The surface this 76-residue minibinder covers is mostly greasy: strands and a helix offer valine, leucine, isoleucine and proline, while a nearby loop adds charged arginine and glutamate. It belongs to a phospholipase D-like domain-containing protein from Actinomycetes. Every structure here is modelled, and whether a replacement raises, lowers or preserves binding is judged by computation, not by experiment.

Target sequence: MTDHDSAEVAAIEKVFGADFTDTVITPPAGADLVWSPTNSQSALLALIHGARTSLAVENEEMADPDVVQALGDAAKRGVGVAITMTTSASSTENFDILAAAGADLGVYARSAELYIHAKVIIADAGQAGASAFVGSENFSNASLNGNRELGLITTDPGILGPLTTTLKAGHAGATPWKS
Starting binder sequence: QSPSESLTATLKKNRRGEDYVVLTLRKDGREYTGRGKVARNKKNPPAIFLLASRSGPAIVVVRFDKDARILSYRVL

The predicted pose of the binder on its target:
Amino acid sequence: MTDHDSAEVAAIEKVFGADFTDTVITPPAGADLVWSPTNSQSALLALIHGARTSLAVENEEMADPDVVQALGDAAKRGVGVAITMTTSASSTENFDILAAAGADLGVYARSAELYIHAKVIIADAGQAGASAFVGSENFSNASLNGNRELGLITTDPGILGPLTTTLKAGHAGATPWKS
Amino acid sequence: QSPSESLTATLKKNRRGEDYVVLTLRKDGREYTGRGKVARNKKNPPAIFLLASRSGPAIVVVRFDKDARILSYRVL
Repeated sequence: MTDHDSAEVAAIEKVFGADFTDTVITPPAGADLVWSPTNSQSALLALIHGARTSLAVENEEMADPDVVQALGDAAKRGVGVAITMTTSASSTENFDILAAAGADLGVYARSAELYIHAKVIIADAGQAGASAFVGSENFSNASLNGNRELGLITTDPGILGPLTTTLKAGHAGATPWKS
Repeated sequence: QSPSESLTATLKKNRRGEDYVVLTLRKDGREYTGRGKVARNKKNPPAIFLLASRSGPAIVVVRFDKDARILSYRVL
């Protein structure tokens, strides 16, 4: 069946992204803007690769093989990787890969009262050099390399603190992922 | 009283009939906008949005009711 929504998917992503592609946006001091398709994937991979002690992650998709590998490699090298997501049928294989690599996956069923739809990575919370990503980027090839998306990578403690608290609460309420 | 800050949400449907909200934050004489998915007729958890203006982004944490009305929010 031909998906008549392919062009409309691109138009919907422009609406969700608030049409930032032709707009000059000044980054906050000490922060970087990241853009799909230009540099989101490479910037998010660099953030994950650079983590030394911890990664706290929320996203709606876990489909990009490079992101899955980077998170798995972080867990294998001893970084405390905590992932909180709502389950989907398309995520099961990658959740199994990440759990086998040593990541701490917490999940919510799709029927649960709480649905995880944030897109956040916090690296090294509570450490010198801690940083966070917040944006519209899902961990999928389409969202990282095809769609128009906007993200922010920041070291601002005023952002890192509340994000850390929020992600910790979501993870504490989740069910551990089991194959 | 808080004339320097407000957040509004407008519920919309895309061409596939999927619900989304348009968020507008007014803060410090600036207007930030963004869009995000919501689920109607379910309890939405706190949502984190990146909003944008020509002068820079803002991050909001928002709690919605089942009708996508704002119950509370915090600007980070």

In the starting model, binder strand 4 supplies much of the interface. I48 reaches the target's A118, V120, L163 and T166, and L50 covers its G135, L150, G151 and L152. On strand 5, I59 meets the target's V134 and I159, and at the chain's end L76 meets its I159, P162 and L163. At the rim, K43 forms a salt bridge with the target's E113. Each trial below edits the working design, meaning the best-ranked one so far.

Problem: Trial 1 makes one replacement in the starting design, L50→I on strand 4. The side chain stays greasy and equal in size, but its branch point moves. Does this matter?

Solution: Yes, L50→I ranks worse, and the working design keeps L50. Leucine touches the target's G135, L150, G151 and L152; isoleucine keeps the first three but loses L152, and the binder's pose shifts. Probably the changed branching fits this greasy patch less well.

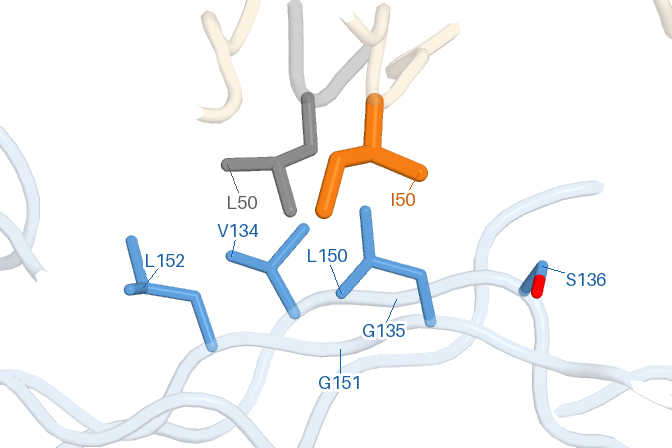
Close-up of L50→I, with the old side chain in gray, the new one in orange and the target's V134, G135, S136, L150, G151 and L152 in blue. Only one of the repeated predictions is pictured each time, with dashes for its possible hydrogen bonds; only those that persist from model to model count as bonds in the text.

Problem: Trial 2 combines R35→I on strand 3, N44→S on strand 4 and L76→Y in the loop at the chain's end. What is the joint effect?

Solution: The trio is expected to hurt badly, and it is dropped. Before the change, R35 lies against the target's V15, N44 has no lasting contact, and L76 sits on the target's I159, P162 and L163. Afterwards the model cannot place the binder with confidence, so no new contacts can be read. Tyrosine's bulk and polar hydroxyl may suit that greasy site poorly, but the trial cannot separate the three replacements.

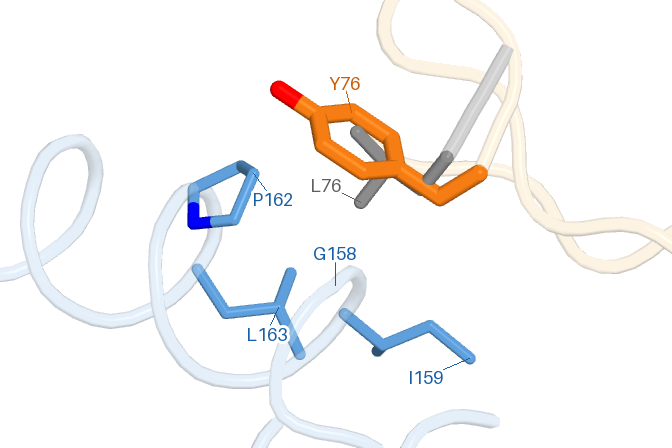
Close-up of L76→Y, laid onto the earlier design's pose, with the target's G158, I159, P162 and L163.

Problem: Trial 3 replaces K37→R on strand 3. Both side chains are positively charged, but arginine is larger and spreads its charge more widely. Is that enough to change the ranking?

Solution: It is. K37→R is expected to enhance affinity, and R37 joins the working design. The lysine makes only slight contact with the target's E60, whereas the arginine forms a salt bridge with it. The pose shifts too, and R37 now lies near the target's R110, a like charge. The new salt bridge plausibly outweighs that repulsion.

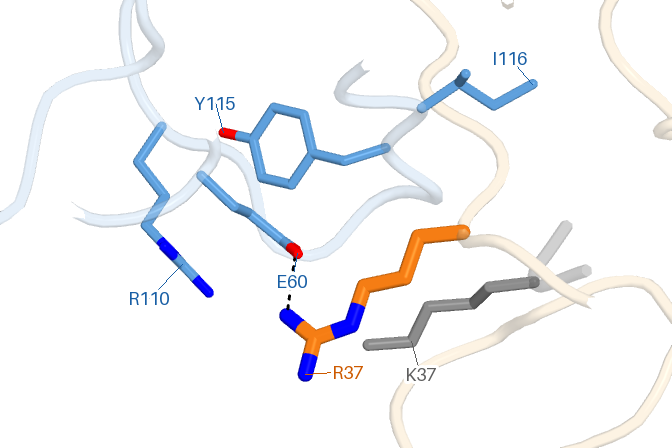
Close-up of K37→R, with the target's E60, R110, Y115 and I116.

Problem: Trial 4 brings together N14→H on strand 1, D19→N on strand 2 and I48→V on strand 4. The last shortens a greasy side chain by one carbon. How does the set fare?

Solution: This combination ranks worse and is not kept. Positions 14 and 19 have no steady target contact before or after. I48 touches the target's A118, V120, L163 and T166, and V48 loses T166. Elsewhere, R37 loses its salt bridge with the target's E60, and L50 loses L152. Valine's smaller size may leave the greasy patch less well filled, though the other two replacements could contribute.

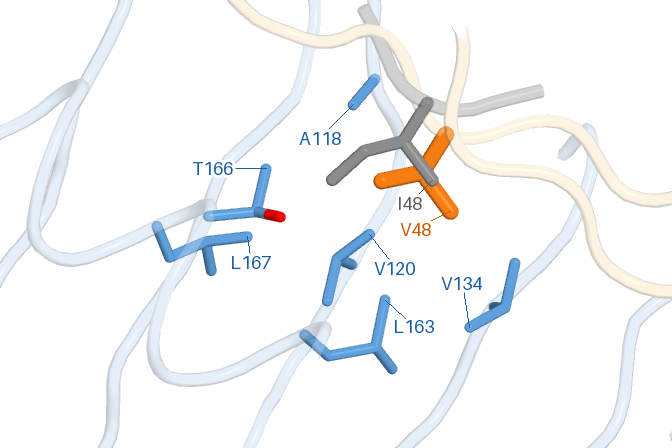
Close-up of I48→V, with the target's A118, V120, V134, L163, T166 and L167.

Problem: Trial 5 tests D19→Q on strand 2, R37→Q on strand 3 and I48→M on strand 4. One greasy side chain becomes longer and more flexible, and two charges disappear. What follows?

Solution: The set is predicted to destabilize the complex strongly, so R37 and I48 remain. In the working design R37 pairs with the target's E60, and I48 covers its A118, V120, L163 and T166; D19 touches nothing steadily. The new model gives no trustworthy placement. Glutamine is uncharged and cannot form the salt bridge with E60, which may be part of the cause, but the replacements are not tested apart.

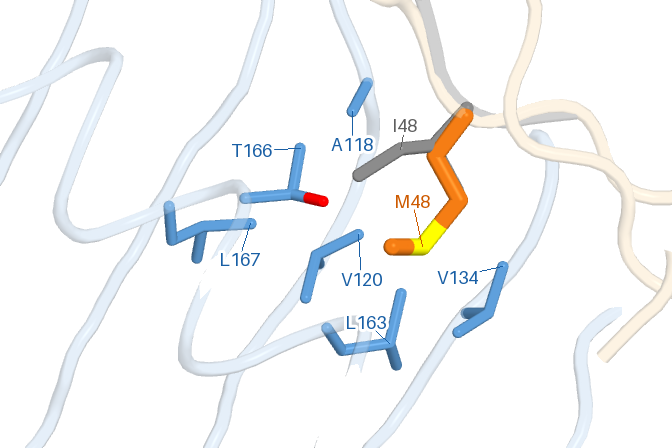
Close-up of I48→M, laid onto the earlier design's pose, with the target's A118, V120, V134, L163, T166 and L167.

Problem: Trial 6 pairs R35→L on strand 3 with R54→N in a loop. Both remove a positive charge. Can the binder spare them?

Solution: Not in this form: the pair is expected to reduce affinity greatly, and both arginines stay. R35 rests on the target's E8 and I12, while R54 only grazes its V24, I25 and T26. With both replaced, the predicted placement becomes unreliable. Losing a positive charge beside E8 may hurt, but the pair does not show which replacement matters more.

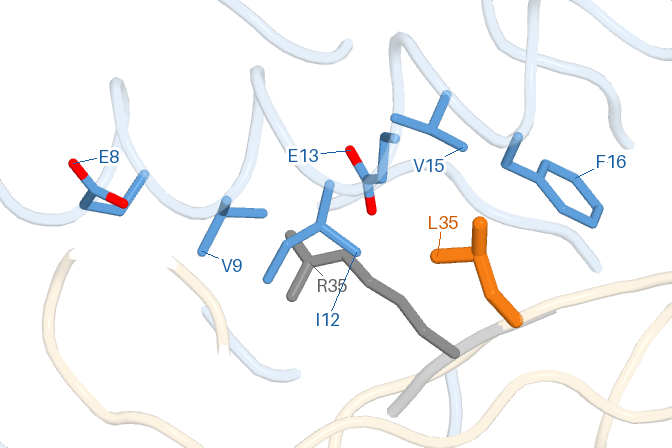
Close-up of R35→L, with the target's E8, V9, I12, E13, V15 and F16.

Problem: Trial 7 makes a single replacement, I59→F on strand 5. Phenylalanine is greasy too, but larger, flat and aromatic. Is extra greasy surface welcome here?

Solution: I59→F ranks far worse, and I59 is retained. The isoleucine sits against the target's V134 and I159; with phenylalanine, the model offers no pose to rely on. The likeliest reading is that the ring is too bulky for this site.

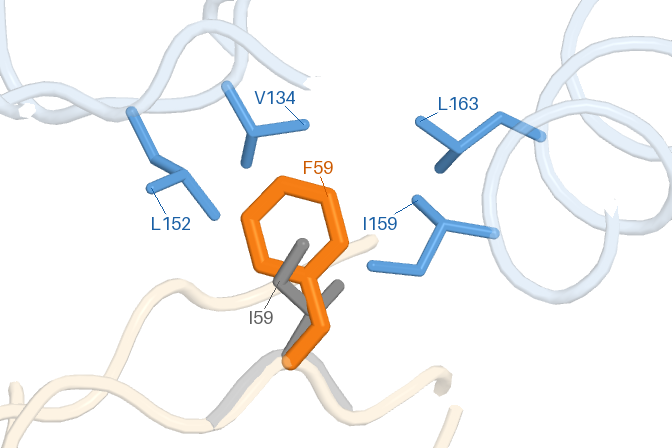
Close-up of I59→F, laid onto the earlier design's pose, with the target's V134, L152, I159 and L163.

Problem: Trial 8 joins P45→T on strand 4 with R54→P in the loop. One proline leaves and another arrives. What is the net result?

Solution: Together they are predicted to stabilize the complex, and both are carried forward. P45 has no steady contact, while T45 rests on the target's L114. R54 makes only light contact, while P54 shares a backbone-to-backbone hydrogen bond with the target's T26. R37 is no longer close to the like-charged R110, though I48 loses T166. The new contacts at both sites may explain the gain, but it cannot be divided between them.

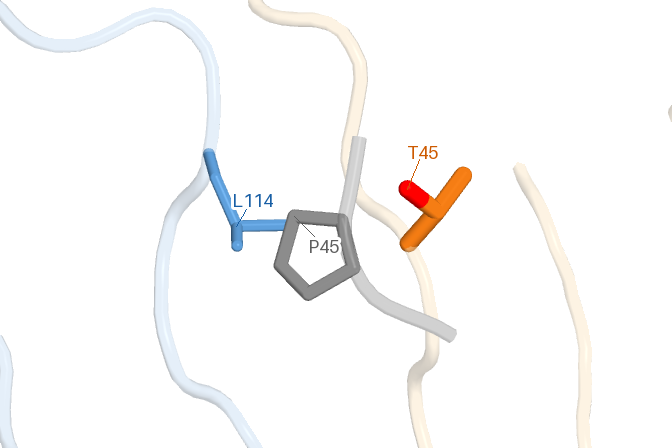
Close-up of P45→T, with the target's L114.

Problem: Trial 9 makes four replacements: K12→E and K13→R on strand 1, A52→E on strand 4 and L76→A at the chain's end. Charge flips at one site, appears at another, and a greasy side chain shrinks. What should we expect?

Solution: The group is expected to hurt severely, and none of it is kept. K12 forms a salt bridge with the target's E8, K13 has no steady contact, A52 lightly touches V15, I25 and L150, and L76 lies on P162 and L163. The new model is too uncertain to show contacts. A glutamate at position 12 would probably repel E8, but four simultaneous replacements leave the blame shared.

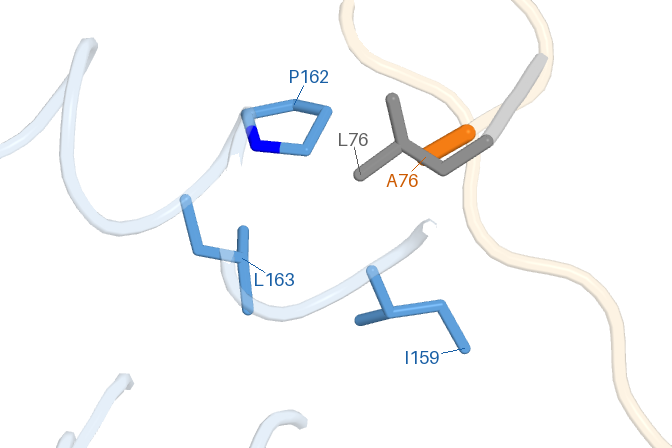
Close-up of L76→A, laid onto the earlier design's pose, with the target's I159, P162 and L163.

Problem: Trial 10 combines R35→E on strand 3, K43→P in a loop and P46→E on strand 4. Two positive charges go and two negative ones arrive. Does the interface tolerate this?

Solution: The trio ranks better and enters the working design. E35 keeps only a slight contact with the target's F16. P43 still touches E113 but loses K43's salt bridge and backbone hydrogen bond with it. P46 had rested on T166; E46 instead forms backbone-to-backbone hydrogen bonds with Y115, H117 and A118, despite lying near the like-charged E58. N44 also gains a backbone hydrogen bond with E113 and contact with L114. Unlike proline, glutamate has a backbone N–H, which may favor this strand pairing, though the pose shifts and no single replacement can be credited.

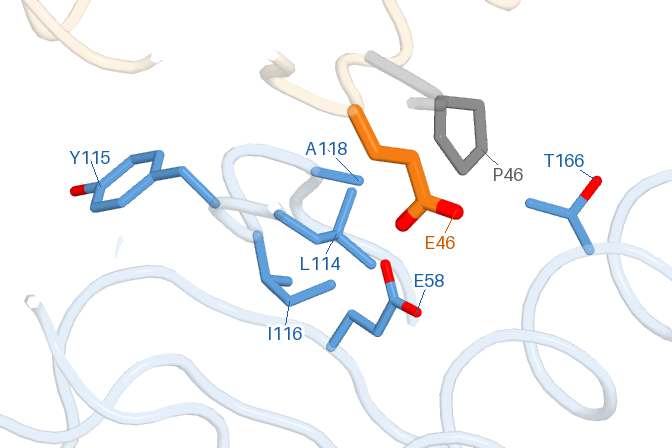
Close-up of P46→E, with the target's E58, L114, Y115, I116, A118 and T166.

Problem: Trial 11 returns to strand 5 with I59→Q, putting a polar side chain where a greasy one was. Can the site accept it?

Solution: I59→Q is expected to reduce affinity sharply, so the isoleucine stays. Glutamine still touches the target's I159 but loses V134. The pose shifts: R37 gains a salt bridge with E149 but loses its backbone hydrogen bond to H117, and K42 loses its hydrogen bond to the backbone of R110. A polar group among greasy neighbors is the probable problem.

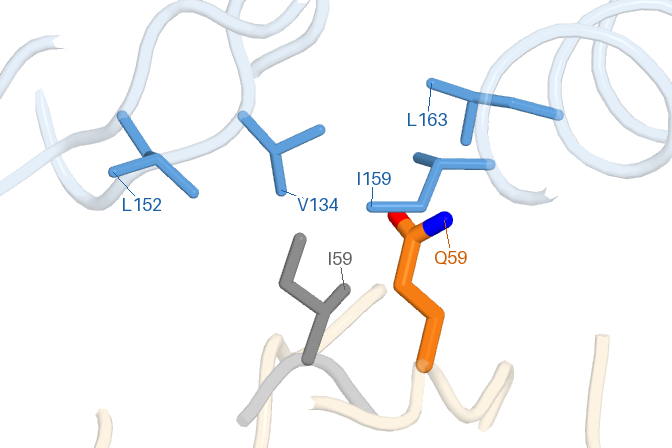
Close-up of I59→Q, with the target's V134, L152, I159 and L163.

Problem: Trial 12 makes E46→Q and L50→M on strand 4, R74→M on strand 6 and L76→I at the chain's end. The first removes a charge near the target's E58. Is the set an advance?

Solution: No, it is predicted to destabilize the complex by a wide margin and is set aside. Q46 escapes the like charge of E58 but loses the backbone hydrogen bond with A118. M50 loses G151, and M74 gives up P162 for a faint touch on T166. I76 keeps P162 and L163 and adds I159. These mixed changes do not clearly explain so large a drop.

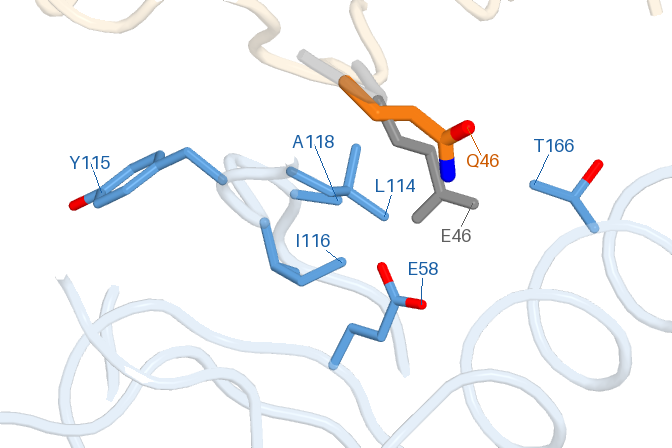
Close-up of E46→Q, with the target's E58, L114, Y115, I116, A118 and T166.

Problem: Trial 13 replaces Y20→F and V22→F, both on strand 2. Neither residue has a steady target contact. Are such positions free to change?

Solution: Apparently not: this pair ranks far worse and is rejected. The new phenylalanines touch nothing steadily either. Elsewhere, E46 loses its backbone hydrogen bond with the target's A118, and F49 loses H117. The added bulk at position 22 may disturb the binder itself, but the contacts do not settle the matter.

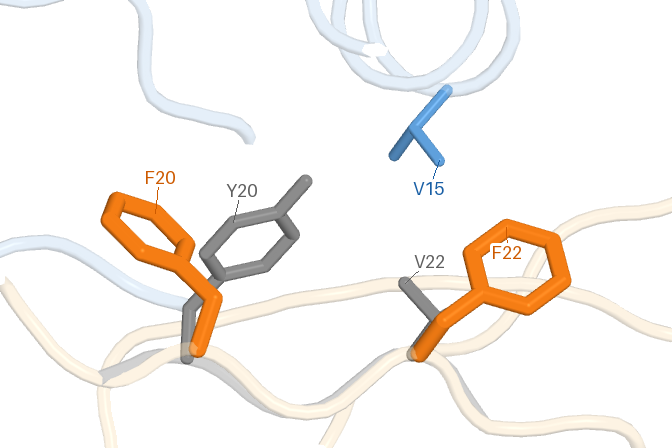
Close-up of Y20→F and V22→F, with the target's V15.

Problem: Trial 14 makes one replacement, N44→K on strand 4. A compact polar side chain becomes long and positively charged, near the target's E113. Does the opposite charge help?

Solution: N44→K is expected to hurt greatly, and N44 stays. Both residues show the same backbone hydrogen bonds with E113 and Y115 and the same contact with E113 and L114; no salt bridge appears. The pose shifts and I48 loses V134. Lysine's length and charge may be awkward here, but the contacts leave most of the drop unexplained.

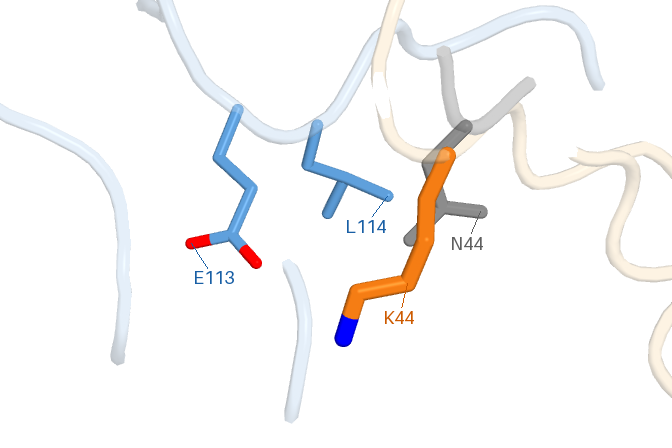
Close-up of N44→K, with the target's E113 and L114.

Problem: Trial 15 combines P43→N in the loop with N44→L and A47→T on strand 4. Polarity is added at two sites and removed at the one between them. What is the balance?

Solution: The balance is unfavorable; the trio ranks worse and is not adopted. Positions 43 and 44 keep their listed contacts, and T47 even adds hydrogen bonds to the target's H117. Yet R37 loses its backbone hydrogen bond to H117, K42 loses its hydrogen bond to the backbone of R110, and I48 loses L163. Those losses may outweigh the gains, though no replacement can be singled out.

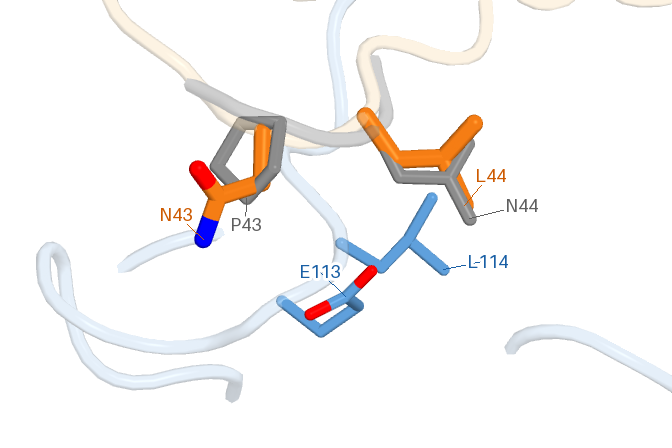
Close-up of N44→L and P43→N, with the target's E113 and L114.

Problem: Trial 16 makes A39→P in a loop, A52→Q on strand 4, and P57→V and V61→I on strand 5. Most of these enlarge a side chain. Does the added size find a use?

Solution: The four together are expected to enhance affinity, and all are carried forward. P39 still meets the target's Y115 and V57 still meets P28. Q52 keeps I25 and adds L150, while I61, where valine had no steady contact, reaches P162 and T166. K42 also gains a hydrogen bond to the backbone of A112. The larger side chains at 52 and 61 probably cover more surface, but the gain belongs to the set.

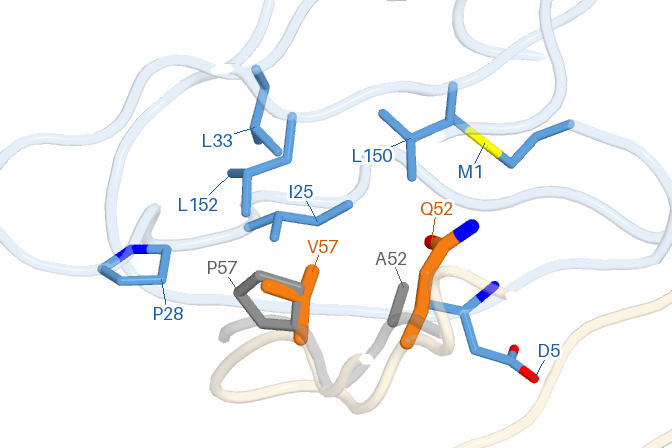
Close-up of P57→V and A52→Q, with the target's M1, D5, I25, P28, L33, L150 and L152.

The design from trial 16 is the overall best, and it ranks far better than the start.

Best binder sequence: QSPSESLTATLKKNRRGEDYVVLTLRKDGREYTGEGRVPRNKPNTEAIFLLQSPSGVAIVIVRFDKDARILSYRVL

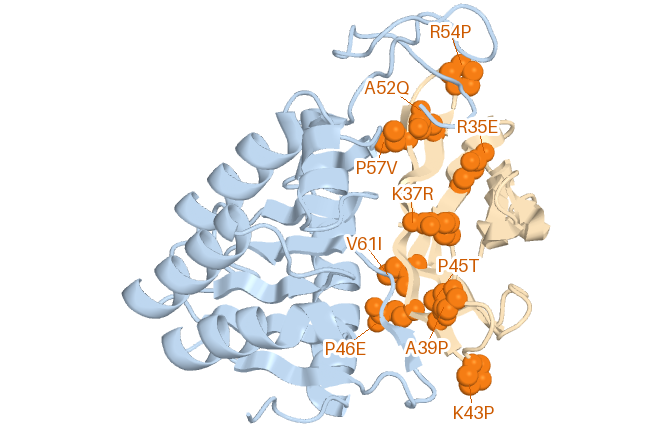
The whole final complex, with the target in pale blue, the binder in pale orange and the side chains that differ from the start as orange spheres.

What does this target want from a binder? The predictions favor a greasy core with closely fitted shapes. Position 59 is the clearest case: isoleucine suits the target's V134 and I159, while a bulkier aromatic and a polar side chain each fail alone. Leucine at 50 is favored over isoleucine, and methionine appears only in a losing set. Isoleucine at 48 and leucine at 76 also look worth keeping, although their alternatives were only tried in combinations.

Along strand 4, the predictions favor residues that allow backbone pairing with the target's E113 to A118 stretch. Asparagine at 44 should stay, since lysine alone does great harm. Threonine at 45 and glutamate at 46 arrived in winning sets, so their separate worth is unknown. Arginine at 37 is favored over lysine by a direct test, though its salt bridge with E60 is absent from the final model. Proline at 39, 43 and 54, glutamate at 35, glutamine at 52, valine at 57 and isoleucine at 61 are supported only as members of winning groups.

Avoid polar or oversized side chains at 59 and a long, charged one at 44, and do not treat residues without target contacts, such as Y20 and V22, as free to change.